A phenylalanine on a strand of 18 kDa antigen 2, from Mycobacterium avium, marks the site where a 65-residue minibinder is modelled to dock. The binder's second strand pairs with that target strand, and its first helix lies over the ring. All structures and binding effects here are computed, not measured.

Target sequence: MVLMRTDPFRDLDRWTQQVLGTRRPAVMPMDAWRDGDQFVVEFDLPGVNADSLDLDVERNVLTVRAERPDLDQNREMVSAERPRGVFSRQLFLGDNLDTDKIEANYHDGVLRLTIPVAEKAKPRRIEINHNHRTAINA

Starting binder: SARRLKIDKYSNLTPEEAEEIGRRFLRELEEEVPDDEVVILDIVVDPPDEPGGPYTYTFYFIIAN

Modelled complex:
């Protein structure tokens, strides 16, 4: 057994211990994209208790924690593939994101985070002049 | 036009080491991308393949313009 001497993501360490009894399931799929002056992150968290959703930002590390509770301890299961317990994921957010103004909405089993882009990083139009070249390289 | 790129895998990290690595990667990426792009570092922790093996940390970064 390898001891994790330290864990930079304390909630992730708990999540790892919770699922290590067998093969690790996929537990919190994420989509992320930029929408103009906002960055959007969506986590697939169907059936979690909305009151269990915990969003924490310390410095520039966003931690998302959620729990899908067991429904009935006396249920005789025939198939039990759905992950249950506590889920956690962490994102290190770059300086171009305004972490003081994150908004969160949980709807239809999806947790959607909207993170404003900082004023200095908002899109600006780069004008291409026919007389001078703009130095844009891929 | 977002890109997700795997950076590297690490094992046997302390939390302070993982945070330092993550912050260093983020800082280096922000210096190389245009000022108006969003940079996020995503860290995936995988359990060992065998009992007693090391945990692995896989670092990904996301760049969006």

Each design mutates the reference, meaning the best binder so far.

## Design 1: Val38→Leu

Val38, on the binder's second strand, rests against target Arg34, Phe39 and Leu97. What affinity change is expected from Val38→Leu?

A decrease is predicted, so valine stays. No reliable pose emerges, leaving no contacts to explain why.

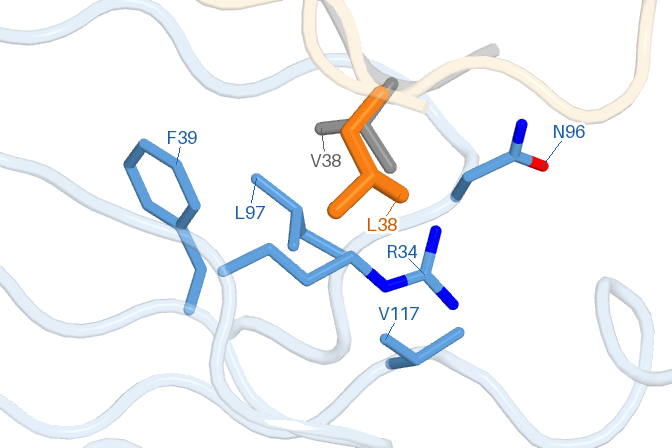
Val38→Leu near target Arg34, Phe39 and Leu97, with the old side chain gray, the new one orange and the target's residues blue. Only one of the repeated predictions is pictured each time, with dashes for its possible hydrogen bonds; the description keeps to bonds found in a majority of the models.

## Design 2: Ile40→Val

On the same strand, Ile40 touches target Phe39, Leu91, Leu93 and Leu97. Should we expect Ile40→Val to boost binding?

Yes, a boost is predicted, and this becomes the reference. Valine gives up Leu97, but the pose shifts, bringing binder Leu26 against target Leu93 and binder Val38 against target Val117. The smaller side chain may let its neighbours settle closer.

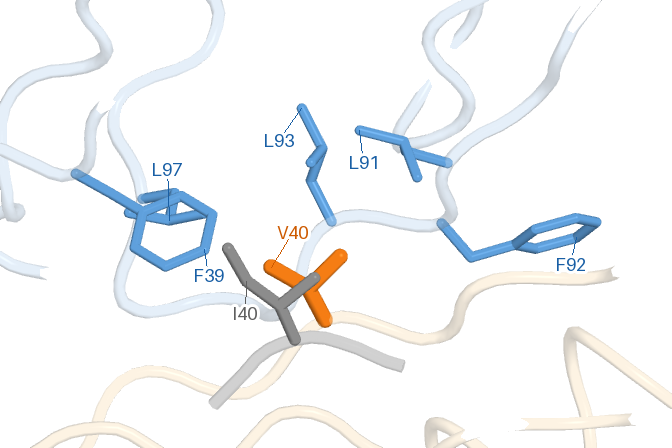
Ile40→Val among target Phe39, Leu91, Leu93 and Leu97.

## Design 3: Glu19→Tyr/Gly22→Ala/Glu37→Asp

In the helix, Glu19 lies against target Phe92 and Gly22 grazes it, while the backbone of loop residue Glu37 hydrogen-bonds to target Asn96. How does Glu19→Tyr/Gly22→Ala/Glu37→Asp compare with the reference?

It probably matches it, and is not kept. Tyr19 adds target Met4, Pro8 and Phe9, Ala22 meets target Phe92, and Asp37 keeps the backbone bond. Helix contacts lost as the pose shifts may cancel these gains.

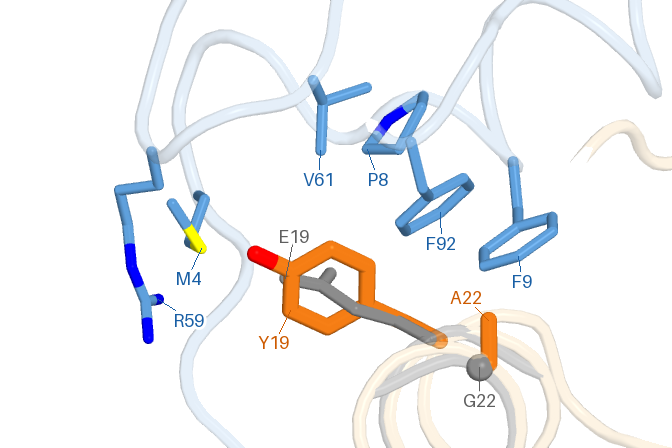
Glu19→Tyr/Gly22→Ala with target Met4, Pro8, Phe9 and Phe92.

## Design 4: Val38→Leu beside Val40

Val38 now touches target Val117 as well as Arg34, Phe39 and Leu97. Does Val38→Leu make this binder stickier?

No, it is predicted to be less sticky, and is dropped. Leucine keeps those contacts and adds target Asn96, but the pose moves, perhaps to accommodate its bulk.

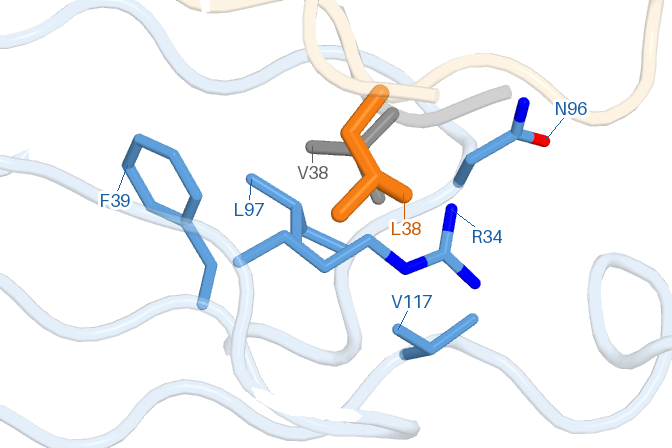
Val38→Leu with target Arg34, Phe39, Asn96, Leu97 and Val117.

## Design 5: Ala64→Asp

Ala64, on the third strand, sits against target Arg34 and hydrogen-bonds to it through its own backbone. How should affinity change with Ala64→Asp?

A large decrease is predicted, so alanine stays. No dependable pose is found. Despite the nearby arginine, there may be too little room for a carboxylate and its surrounding water.

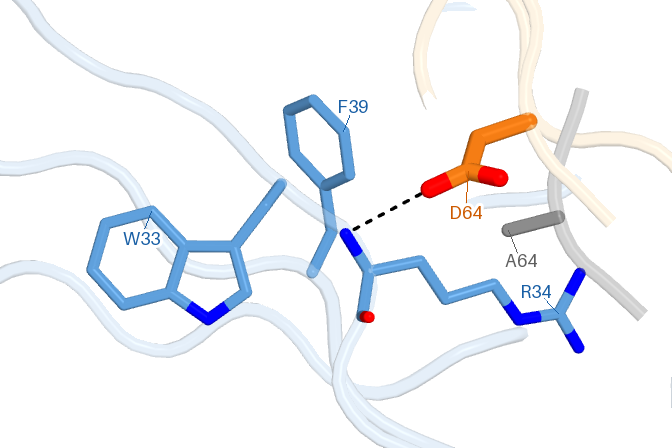
Ala64→Asp beside target Trp33, Arg34 and Phe39.

## Design 6: Glu30→Asn/Asp42→Tyr/Pro47→Gln

Helix residue Glu30 touches target Gly94 and the similarly charged Asp95. Strand residue Asp42 forms a salt bridge with target Arg89 and touches Leu91, while loop residue Pro47 grazes target Arg24. Is Glu30→Asn/Asp42→Tyr/Pro47→Gln likely to boost binding?

Yes, a large boost is predicted, and all three mutations enter the reference. Asn30 gains a hydrogen bond to target Asp95, Tyr42 lies against target Met30, and Gln47 has no steady partner. As the pose shifts, binder Arg23 bonds to the backbone of target Glu58 and Arg59. Relieved repulsion and new ring packing may both help, but no single mutation can be credited.

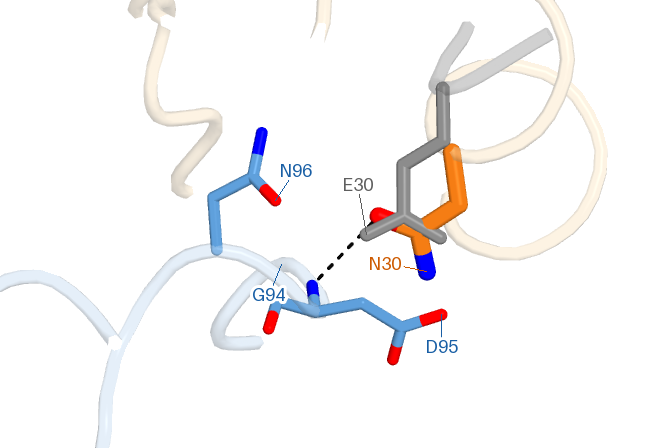
Glu30→Asn beside target Gly94, Asp95 and Asn96.

## Design 7: Val44→Tyr

Val44, on the second strand, only brushes target Arg89. How does Val44→Tyr measure up?

It probably ties with the reference, which stands. Tyrosine merely brushes target Ala26, suggesting a peripheral position.

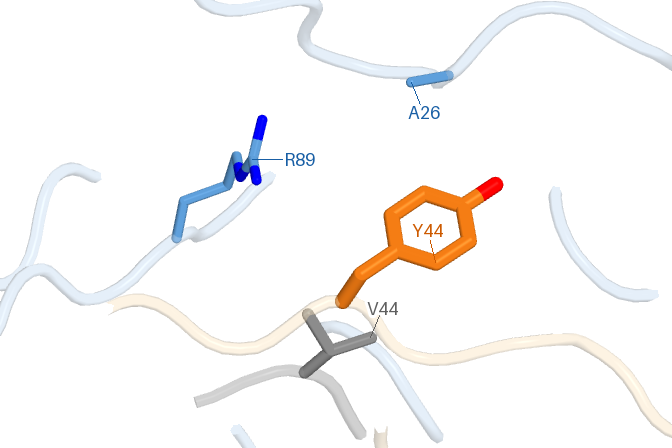
Val44→Tyr with target Ala26 and Arg89.

## Design 8: Glu37→Ser

The backbone of loop residue Glu37 bonds to target Asn96. Does Glu37→Ser make the binder stickier?

No, it is modelled as about equally sticky, and is not adopted. Although binder Asn30 loses some contacts, serine keeps the backbone bond, which apparently needs no particular side chain.

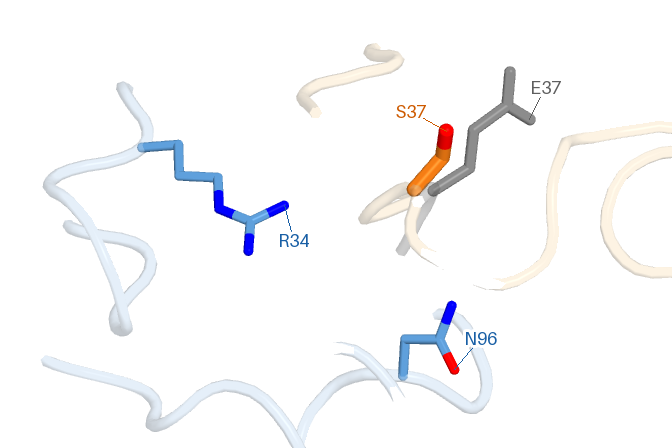
Glu37→Ser near target Arg34 and Asn96.

## Design 9: Arg23→Met/Asp35→His/Asn65→Gln

Helix residue Arg23 bonds to the backbone of target Glu58 and Arg59 and touches Val61 and Phe92. The backbone of loop residue Asp35 bonds to target Asn96, and the binder's terminal Asn65 grazes target Arg34. What should Arg23→Met/Asp35→His/Asn65→Gln do to affinity?

A decrease is expected, so the reference holds. Met23 retains only target Val61 and Phe92, while His35 and Gln65 behave like their predecessors. Methionine cannot donate arginine's hydrogen bonds, a plausible cause, though it is not tested alone.

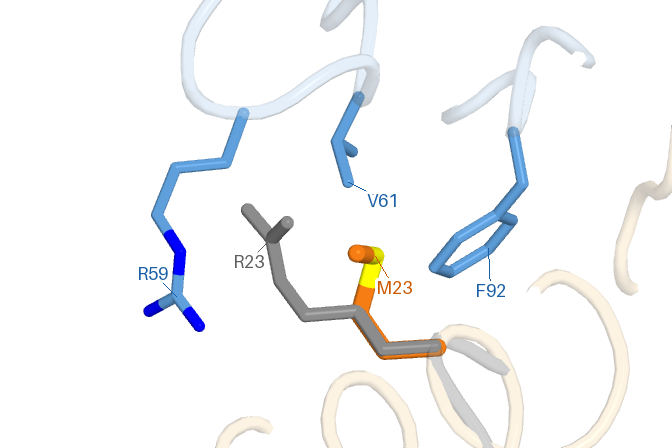
Arg23→Met with target Arg59, Val61 and Phe92.

## Design 10: Glu19→Tyr/Gly22→Ala/Tyr42→Phe

Helix residues Glu19 and Gly22 skim target Phe92, the former also Gln90, while Tyr42 rests on target Met30. Should we expect a boost from Glu19→Tyr/Gly22→Ala/Tyr42→Phe?

No, expect a decline, and none is kept. Tyr19 meets target Pro8, Phe9, Val61 and Phe92, Ala22 presses on target Phe92, and Phe42 adds target Leu91. However, binder Arg23 loses contacts with target Glu58 and Arg59, which may outweigh the extra packing.

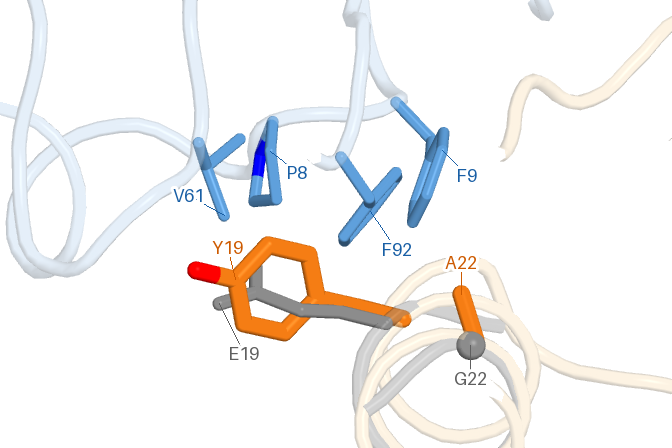
Glu19→Tyr/Gly22→Ala with target Pro8, Phe9, Val61 and Phe92.

## Design 11: Arg23→Tyr/Leu41→Phe/Ala64→Pro

Leu41, on the second strand, pairs backbones with target Phe92 and leans on it. Arg23 bonds to target Glu58 and Arg59, and Ala64 to target Arg34. How does Arg23→Tyr/Leu41→Phe/Ala64→Pro fare?

It probably falls far below the reference, and is discarded. In a different pose, Tyr23 touches only target Arg59, and Pro64 has no lasting contact. Phe41 meets target Val61, Gln90, Leu91 and Phe92 without the backbone pairing. Hydrogen bonds lost at any of these positions could be responsible.

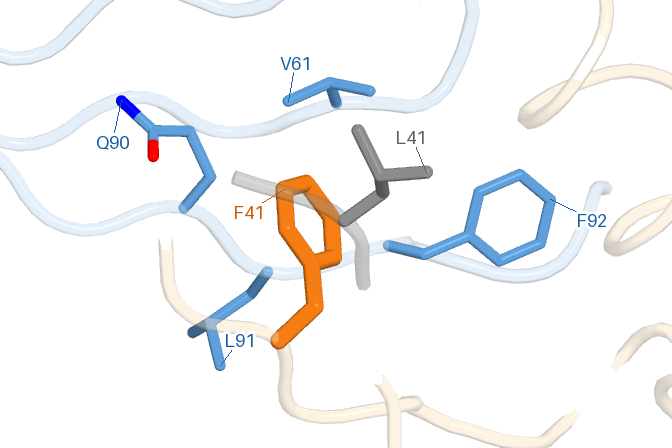
Leu41→Phe with target Val61, Gln90, Leu91 and Phe92.

## Design 12: Tyr42→Ala

Tyr42 extends from the second strand onto target Met30. Is the binder stickier with Tyr42→Ala?

No, it is predicted to be far less sticky, so tyrosine stays. No convincing pose remains, perhaps because alanine offers neither a ring's packing nor the original aspartate's salt bridge.

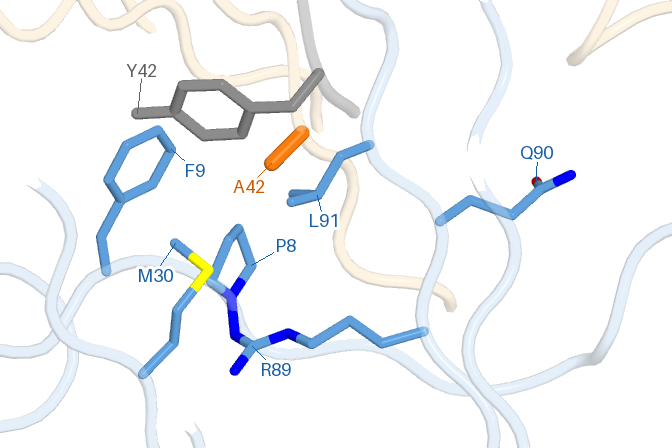
Tyr42→Ala near target Met30, Arg89 and Leu91.

## Design 13: Val39→Trp

Strand residue Val39 pairs its backbone with that of target Gly94. What affinity change should Val39→Trp bring?

A decrease is computed, so valine stays. Tryptophan keeps the bond and lies against Gly94, but binder Arg23 loses its packing against target Arg59 and Phe92. The large ring may disturb how the helix sits.

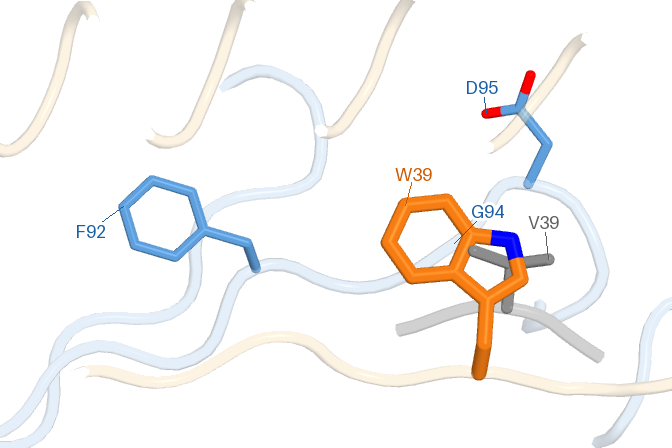
Val39→Trp beside target Phe92, Gly94 and Asp95.

## Design 14: Leu41→Gln

Leu41 meets target Phe92 through both packing and backbone pairing. Might Leu41→Gln boost binding?

No, expect a steep decline, and the mutation is dropped. The binder finds no trustworthy pose, plausibly because a polar amide is a poor partner for this hydrophobic surface.

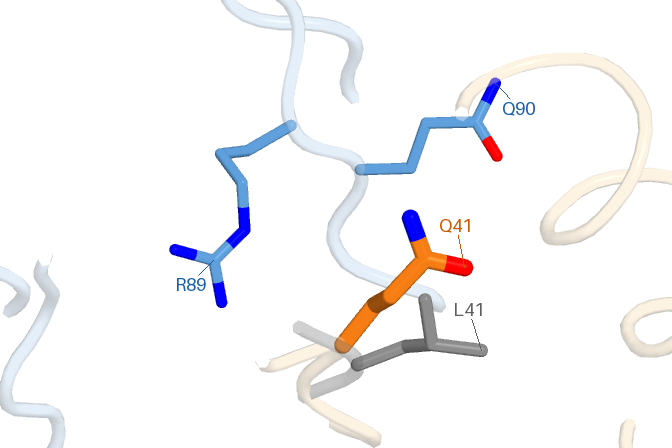
Leu41→Gln with target Arg89 and Gln90.

## Design 15: Leu41→Ile

With Leu41 still lying against target Phe92, how does Leu41→Ile compare with the reference?

It probably outperforms it, and takes its place. Isoleucine keeps the same pairing and packing, so the contacts do not explain the gain. Its β-branched shape may steady the strand while remaining hydrophobic.

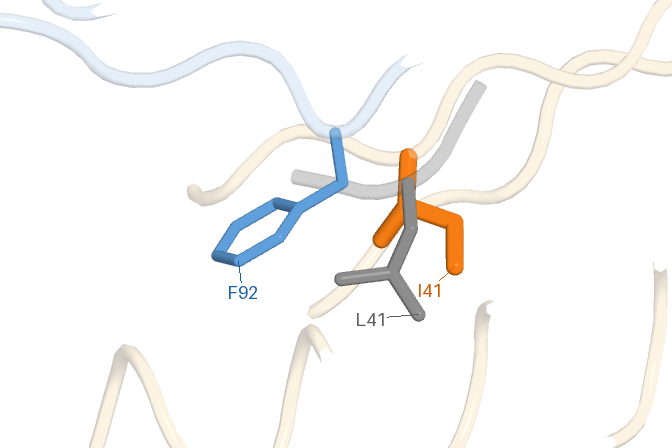
Leu41→Ile beside target Phe92.

## Design 16: Val38→Leu with Ile41

Val38 here touches target Arg34, Asn96, Leu97 and Val117. Does Val38→Leu make this version stickier?

No, it is predicted to be less sticky, and valine remains. Leucine adds target Phe39, but hydrogen bonds disappear between binder Asn30 and target Asp95, and between binder Asp36 and target Arg34. Declines in three backgrounds suggest that leucine's shape fits poorly here.

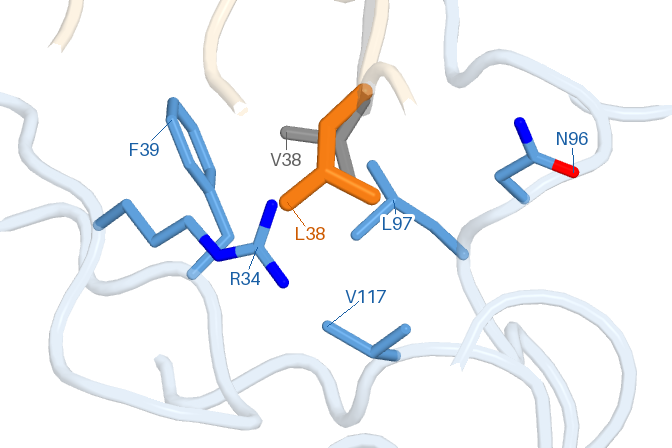
Val38→Leu among target Arg34, Phe39, Asn96, Leu97 and Val117.

## What the predictions favor

The best overall is design 15, which carries Glu30→Asn/Ile40→Val/Leu41→Ile/Asp42→Tyr/Pro47→Gln. It is predicted to bind far better than the start, with moderate confidence in its modelled interface.

Final binder: SARRLKIDKYSNLTPEEAEEIGRRFLRELNEEVPDDEVVVIYIVVDQPDEPGGPYTYTFYFIIAN

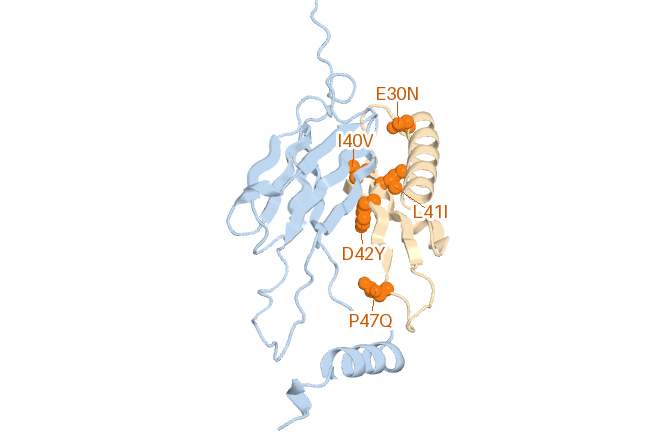
The final complex, with the target pale blue, the binder pale orange and side chains that differ from the start as orange spheres.

The predictions favor a binder strand that pairs with the backbone of target Phe92 and Gly94 and carries compact, β-branched hydrophobic side chains: valines at 38, 39 and 40, and isoleucine at 41. Tyrosine at 42, resting on target Met30, is strongly preferred to alanine. In the helix they favor Arg23 bonding to the target backbone and a neutral Asn30 beside target Asp95, though both lessons come from combined mutations.

Binder positions 37 and 44 tolerate the substitutions tried. The changes to avoid are extra bulk at 38 or 39, a polar side chain at 41 and an acid at 64. Added contacts alone are a poor guide, since several designs gain packing while losing the helix's existing contacts and fare no better.